Editing a nanobody against a Chloroflexota ubiquitin-like domain-containing protein

Target sequence: MASIKVIIYDPTGSKKTPVELPGDVPMRRLIPALVSKMGLPTNQGANPITYRLDHRSSGKRLSDDESLADAGVQEDDILSLFPEVTAG

Starting nanobody, numbered sequentially along its chain: QVQLVESGGGLVQPGGSLRLSCAASGFTIIAADMGWYRQAPGKQRELVARFLFRGPPEYADSVKGRFTISGDNAKNTVYLQMNSLKPEDTAVYYCNAEDLVKYPTEKEWDYWGQGTQVTVSS

This is the structural model for those sequences.
């Protein structure tokens, strides 16, 4: 299973976290794993928080069915992590 | 603190069935590559079953059609259903987890339970 070293940016860009991620795992599995490993909140009160990753060099949001390899993510690419609060 | 606790082992006659459980704590099983391994005394540990991220689970040839790996995310637990047990299945069975997300500062991303004994004898 090929791994890709990337840098995760928080929404402000002030925290930059290098990680090694599997290249063939779809985002619907990888994003929750990333959120769990980083200890990020999954709720704001009663409202769930979901996350998305944006691939900085391509300017595209990675879709749930896509892996990093599918999206053409390269070593040392920047992925920006954004929270989204969903009203219940 | 990451822990994996196996249970469900025991003594069973040939042809019998057992279901092993692996309860995880300190992480969610969706964050890891989960699998079952076994080791008989004096032998190397071998893969029994593990999830793949796309497609059906991977099984050792010796257990295909008899063993089934499954998971329950709500209970944070992985199972191994073992049917048509044979004396050659006698071993300590271990649950394994490997983190999907690895920090460069970490020394280990690979966790093992203490194991549960399965003994198949007439």
């Amino acid at each position: 299973m090929a791994s890709i070293k990337v840098i995760i940016y928080d929404p402000t860009g002030s925290k930059k976290t290098p990680v090694e991620l599997p290249g063939d795992v779809p985002m619907r599995r990888l994003i929750p794993a990333l959120v769990s490993k980083m200890g990020l909140p999954t709720n704001q009160g009663a409202n769930p928080i979901t996350y998305r990753l944006d691939h900085r060099s391509s300017g595209k949001r990675l879709s749930d069915d896509e892996s990093l390899a599918d999206a053409g993510v390269q070593e040392d690419d920047i992925l920006s992590l954004f929270p989204e609060v969903t009203a219940g | 603190q990451v822990q994996l606790v196996e249970s469900g082992g025991g003594l069973v006659q040939p042809g019998g069935s057992l279901r092993l459980s692996c309860a995880a704590s300190g992480f969610t099983i969706i964050a890891a590559d989960m699998g079952w391994y076994r080791q008989a005394p004096g032998k190397q540990r071998e893969l029994v079953a593990r999830f793949l991220f796309r497609g059906p689970p991977e099984y050792a040839d010796s257990v295909k059609g008899r063993f089934t790996i499954s998971g329950d995310n709500a209970k944070n637990t992985v199972y191994l259903q073992m049917n048509s047990l044979k004396p050659e299945d006698t071993a300590v069975y271990y649950c394994n987890a490997e983190d999907l997300v690895k920090y460069p500062t970490e020394k280990e991303w690979d966790y093992w339970g203490q194991g549960t004994q399965v003994t198949v004898s007439s």

All structures and outcomes here are computed predictions, not measurements.

Step 1. Leu100Thr + Val101Leu edits the binder's CDR3. Leu100 rests on target Pro22, Arg29 and Ala33, while Val101 sits among Val19, Leu21, Ala33, Leu34 and Lys37. Per the model, the pair probably lowers affinity sharply, and the starting design remains the current lead. No reliable pose emerges. Threonine offers less nonpolar surface and leucine may crowd a snug site, but their effects cannot be separated.

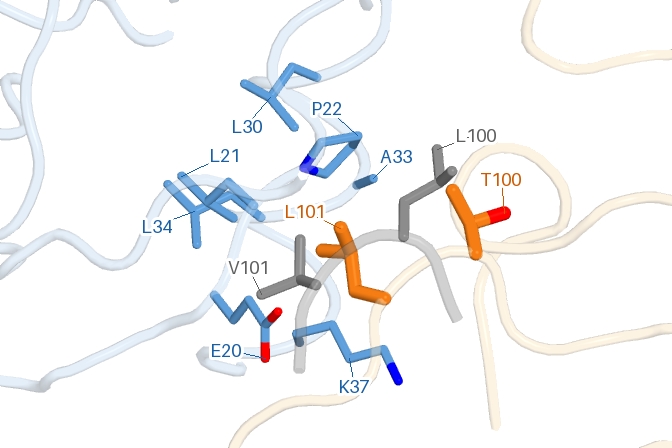
Leu100Thr + Val101Leu near target Leu21, Pro22, Ala33 and Leu34, with old side chains gray, new ones orange and target residues blue. The close-ups each come from a single predicted structure, whose polar contacts are dashed; a bond that most other predictions lack is treated as absent in the text.

Step 2. Tyr103Glu replaces a CDR3 ring that lies against target Thr17, Val19 and Lys37 and hydrogen-bonds to the Lys37 backbone. The edit is predicted to be strongly affinity-reducing and is dropped. The model cannot place this variant with confidence. A possible charge pairing with Lys37 seems a poor substitute for the ring's broad packing.

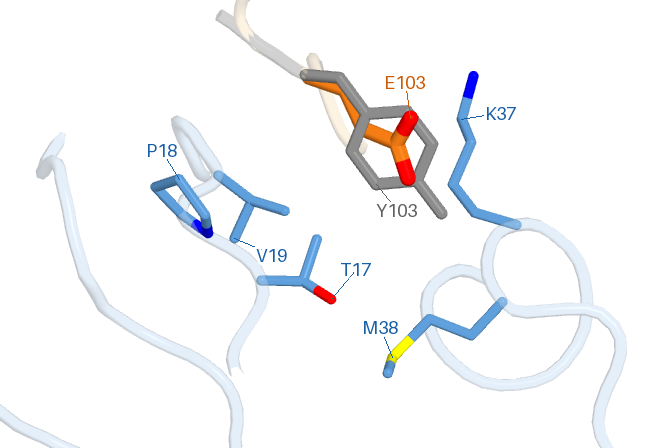
Tyr103Glu with target Thr17, Val19, Lys37 and Met38.

Step 3. Phe53Tyr adds a hydroxyl to a CDR2 ring touching target Met1, Val25 and Arg29. The variant's predicted hold on the target is essentially unchanged, so Phe53 stays. Tyrosine packs against Asp24, Val25 and Pro26 and hydrogen-bonds to the Asp24 backbone, while binder Asp33 gains a salt bridge to target Arg29. The new contacts apparently just balance the old.

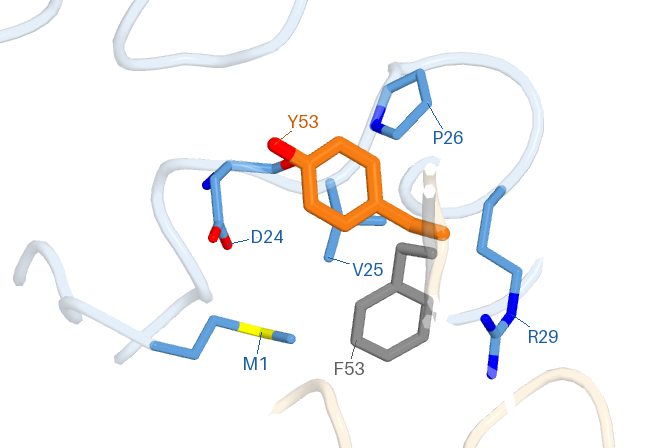
Phe53Tyr with target Asp24, Val25, Pro26 and Arg29.

Step 4. Val101Ile + Tyr103Ile changes two binder residues that both touch target Val19 and Lys37. The modelled interaction loses strength against the current lead, and neither edit is kept. Neither isoleucine reaches Val19, and the tyrosine's hydrogen bond is gone. Elsewhere, binder Ala32 loses its backbone bond to target Arg29, and binder Arg54 switches from target Asp70 to Asp24. Poorer coverage of Val19 may contribute, though neither edit can be blamed alone.

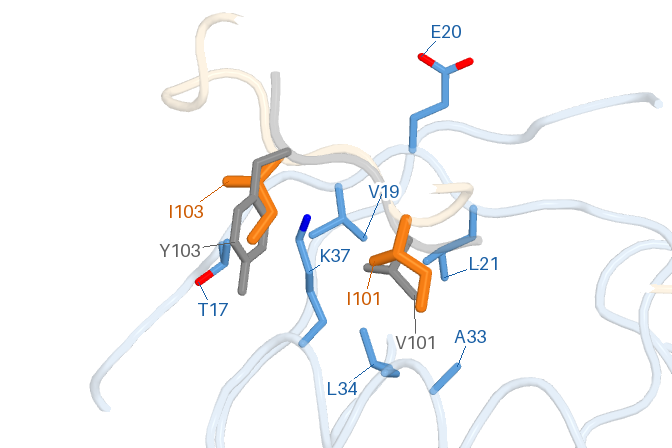
Val101Ile + Tyr103Ile with target Thr17, Val19, Leu21 and Lys37.

Step 5. Leu100Lys puts a positive charge on the binder where leucine meets target Pro22, Arg29 and Ala33. This variant is expected to bind far less tightly than the current lead and is set aside. It has no dependable pose. Lysine probably suits neither the nonpolar patch nor the like charge of Arg29.

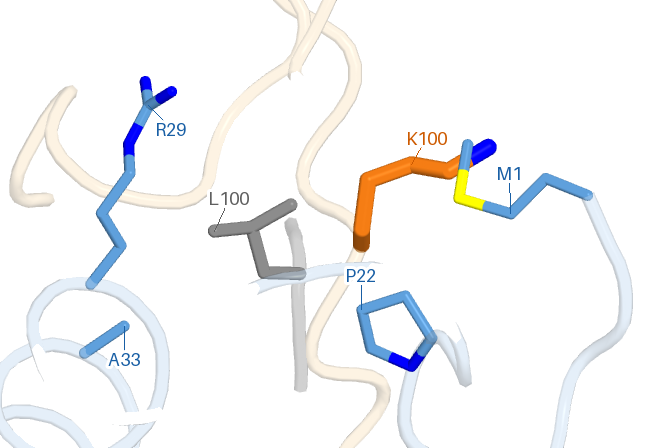
Leu100Lys with target Pro22, Arg29 and Ala33.

Step 6. Asp99Ser removes a CDR3 carboxylate that forms a salt bridge with target Lys37. With this edit, the binder's predicted hold tightens, and the variant becomes the current lead. Serine only grazes Lys37, but binder Thr28 gains a hydrogen bond to target Ser36, and binder Arg54 now rests on target Pro26. Binder Glu106 also pairs with Lys37, so the aspartate may have been redundant and costly to shield from water.

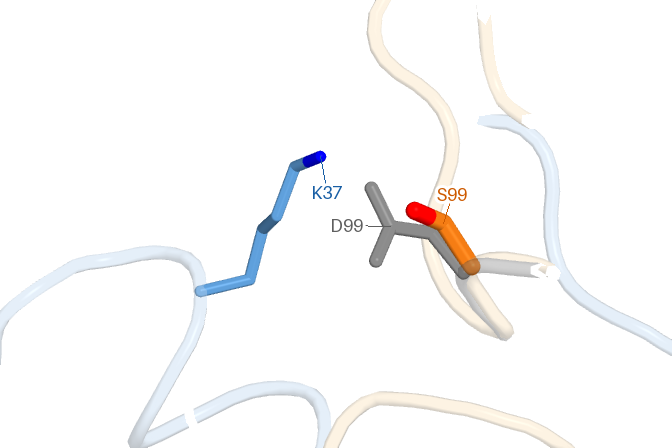
Asp99Ser beside target Lys37.

Step 7. Lys102His alters a CDR3 residue whose backbone hydrogen-bonds to that of Glu20, in a target strand. Per the model, the edit probably lowers affinity greatly, and Lys102 is retained. Histidine keeps that bond and adds packing and a hydrogen bond with Glu20. However, binder Val101 leaves target Val19, and the contacts gained in step 6 disappear. The ring may shift the loop, and a mostly neutral histidine complements glutamate less well than lysine does.

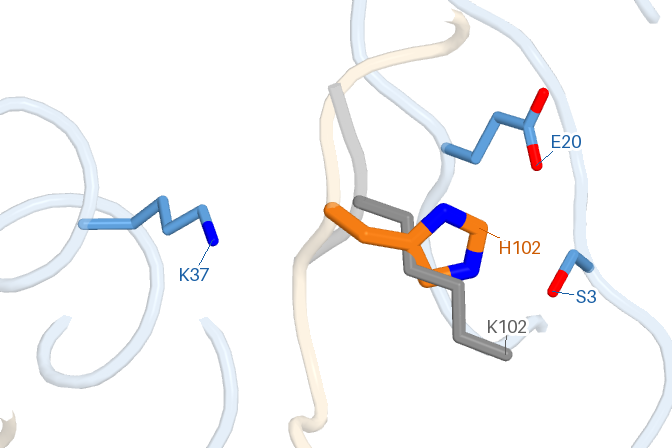
Lys102His with target Ser3, Glu20 and Lys37.

Step 8. Phe53Gly + Arg54Lys edits CDR2. In the current lead, Phe53 touches target Met1 and Val25, while Arg54 rests on Pro26, bonds to the Asp65 backbone and pairs with Asp70. The combination is classed as affinity-reducing in the prediction and is discarded. Glycine makes only glancing contact, lysine lies against Asp24, and binder Val101 loses its backbone bond to target Lys37. Losing the ring is a plausible cause, but this step does not isolate it.

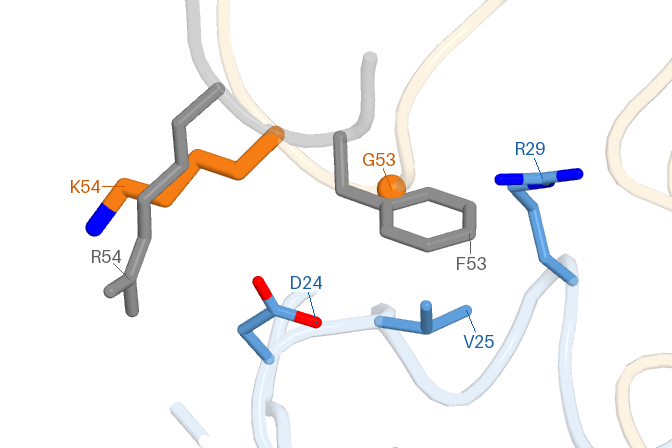
Phe53Gly + Arg54Lys near target Asp24, Val25 and Arg29, with the old binder laid onto the new pose.

Step 9. Tyr103Arg exchanges the binder's ring on target Thr17, Val19 and Lys37 for a long, positive side chain. In this variant the computed hold is weaker, so tyrosine stays. Arginine preserves the packing and backbone bond with Lys37 but loses Thr17 and Val19. Every replacement tried here suggests that the ring's reach from strand to helix matters.

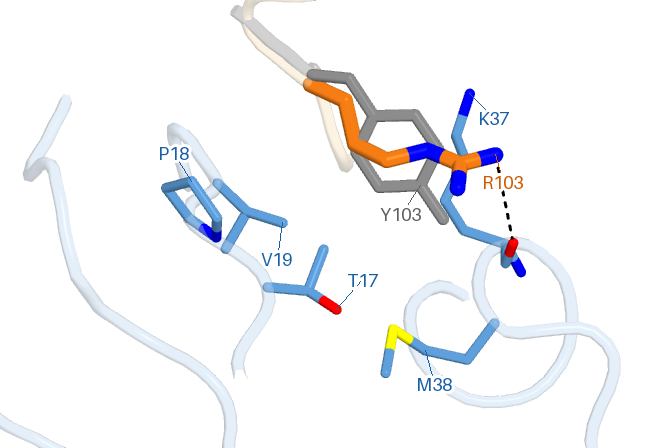
Tyr103Arg with target Thr17, Val19, Lys37 and Met38.

Step 10. Leu100Ser shortens a binder side chain whose only steady partner in the current lead is target Ala33. The predicted interaction loses much of its strength, and the edit is dropped. No trustworthy pose is found. Together with the threonine and lysine variants, this suggests a need for nonpolar bulk, perhaps partly to support the loop itself.

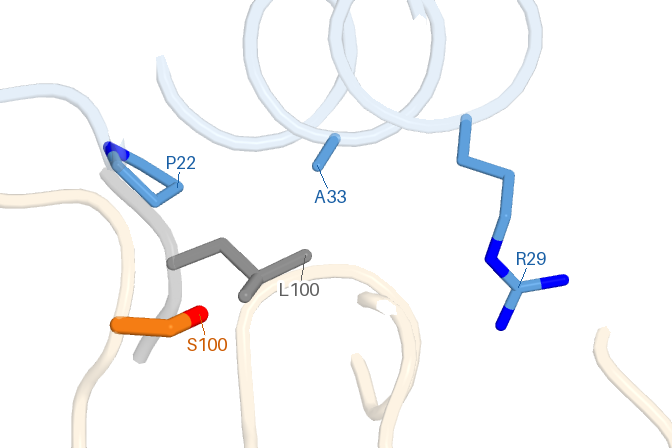
Leu100Ser with target Pro22, Arg29 and Ala33.

Step 11. Val101Trp enlarges the binder residue nestled among target Val19, Leu21, Ala33, Leu34 and Lys37. The variant is predicted to bind much less tightly than the current lead, which is kept. The model settles on no convincing pose. The hollow between strand and helix is probably too small for tryptophan, consistent with the paired leucine and isoleucine variants.

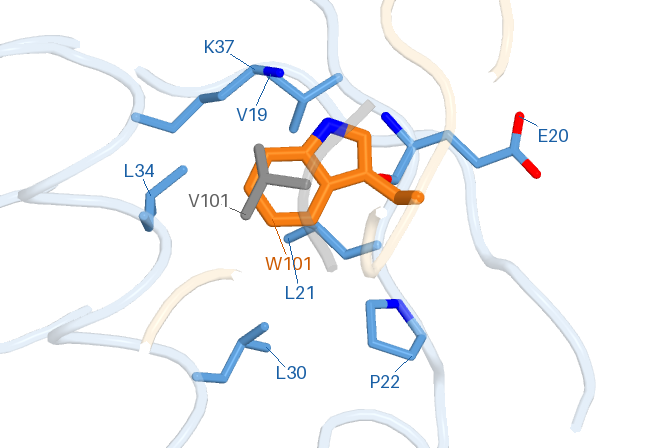
Val101Trp laid onto the earlier design's pose, among target Val19, Leu21, Leu34 and Lys37.

Step 12. Arg54Asp reverses the charge of the CDR2 residue that contacts target Pro26, Asp65 and Asp70. With this edit, the modelled hold tightens, and the variant takes over as the current lead. Aspartate has no stable partner in this structure. However, binder Asp33 pairs with target Arg29, binder Lys102 pairs with target Glu20, and binder Phe53 leaves target Met1 for Pro26. A negative charge may suit the neighborhood of target Arg28 and Arg29 better than a positive one.

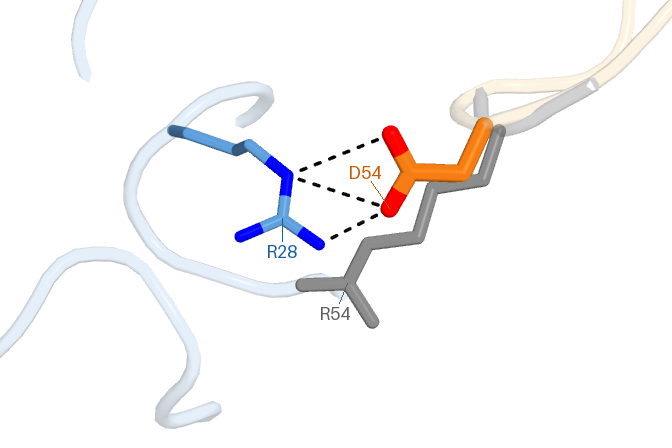
Arg54Asp near target Arg28, with the old binder laid onto the new pose.

Step 13. Ala32Val enlarges a CDR1 residue whose backbone hydrogen-bonds to target Arg29. Per the model, the edit probably lowers affinity steeply, so alanine remains. The backbone bond survives, but binder Thr28 and Ile30 both lose touch with target Ser36. The branched side chain may displace CDR1, although these changes only partly explain so large a drop.

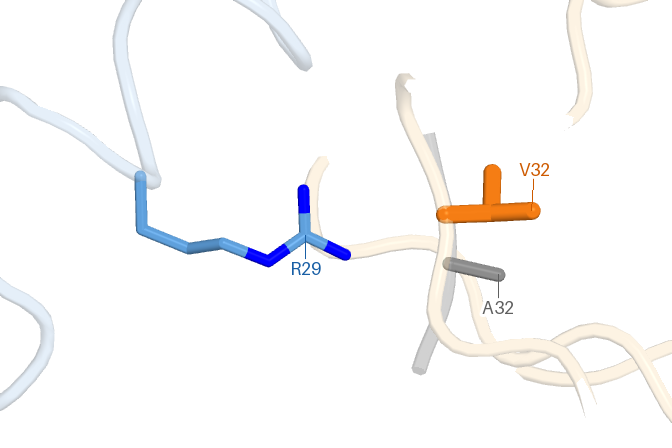
Ala32Val beside target Arg29.

Step 14. Asp33Glu lengthens the CDR1 side chain that forms a salt bridge with target Arg29. The prediction classes it as strongly affinity-reducing, and it is not carried forward. Glutamate loses the bridge and merely brushes target Met1. Binder Ala32 loses its bond to Arg29, and binder Phe53 trades its packing on Pro26 and Arg29 for a backbone bond to Arg29. The charge is the same, so side-chain length is the likely problem.

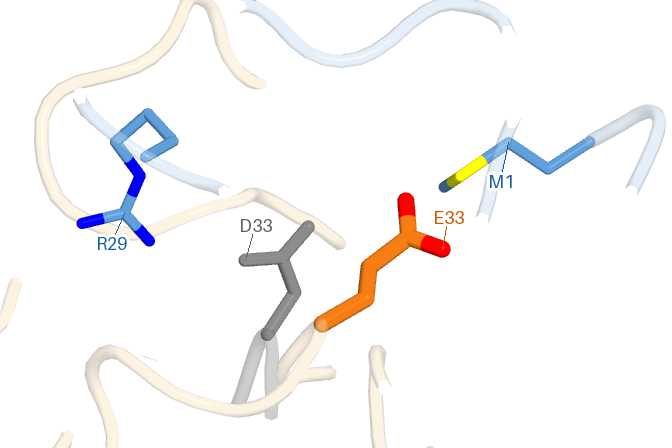
Asp33Glu with target Met1 and Arg29.

Step 15. Phe53Lys replaces the binder ring that now lies on target Pro26 and Arg29. The variant's expected hold is far weaker, and Phe53 is kept. Lysine touches only Val25, and the binder loses its contacts with target Ser36 and the backbone bond from Val101 to target Lys37. Given the tyrosine and glycine variants, this site seems to prefer a ring, and Arg29 may also repel lysine.

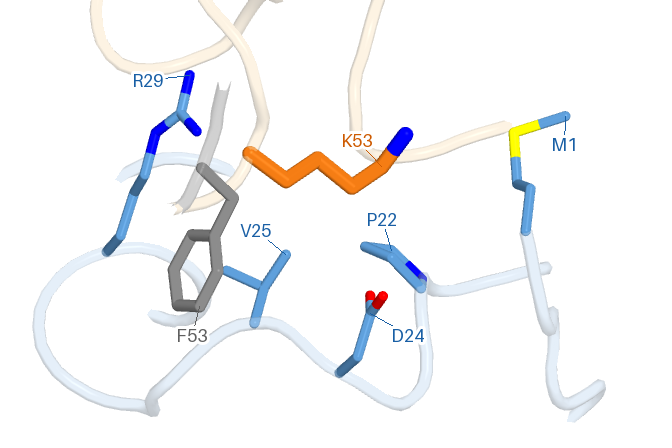
Phe53Lys near target Asp24, Val25 and Arg29, with the old binder laid onto the new pose.

Step 16. Thr28Glu + Asp110Ala changes a CDR1 residue hydrogen-bonded to target Ser36 and a CDR3 residue with no lasting target contact. The predicted interaction gains strength over the current lead, and both edits are kept. Glu28 maintains the bond to Ser36, Ala110 stays clear of the target, and binder Ile30 loses its packing on Ser36. These contacts do not explain the gain, and neither edit can be credited alone.

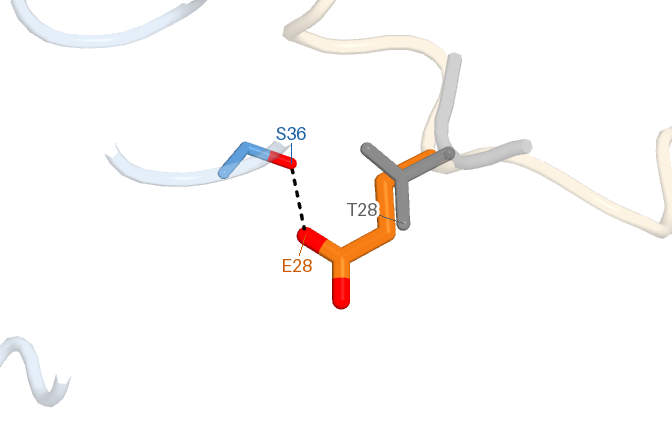
Thr28Glu beside target Ser36.

The best design overall carries Thr28Glu + Arg54Asp + Asp99Ser + Asp110Ala. Its modelled interface is confident, and it is predicted to bind far better than the starting nanobody.

Final sequence: QVQLVESGGGLVQPGGSLRLSCAASGFEIIAADMGWYRQAPGKQRELVARFLFDGPPEYADSVKGRFTISGDNAKNTVYLQMNSLKPEDTAVYYCNAESLVKYPTEKEWAYWGQGTQVTVSS

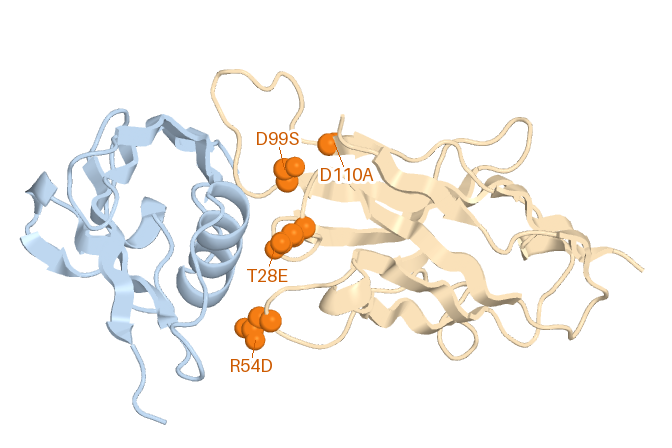
The whole final complex, with the target pale blue, the binder pale orange and side chains that differ from the start as orange spheres.

The predictions favor a closely fitted, nonpolar CDR3 against this target's helix and neighboring strand. Binder Leu100 covers target Arg29 and Ala33, the compact Val101 fits among Val19, Leu21 and Leu34, and the Tyr103 ring spans Thr17, Val19 and Lys37. Binder Lys102 meets target Glu20 through both backbone and charge. Binder Pro104 on target Pro18, and binder Trp109 on target Ser3 and Glu20 through Pro22, extend the interface but were never varied.

Around target Arg29, the predictions favor a small residue at binder position 32, a short acid at 33 and an aromatic ring at 53. They also prefer aspartate at binder 54, which pairs with target Arg28 in the final model. Near target Lys37, binder Glu106 supplies the salt bridge and serine is preferred to aspartate at 99, while binder Glu28 bonds to target Ser36.

They disfavor polar or charged residues at binder 100, extra bulk at 32 or 101, a longer acid at 33, histidine at 102 and loss of the ring at 53 or 103. A salt bridge alone is a weak guide, since two favorable edits each give one up.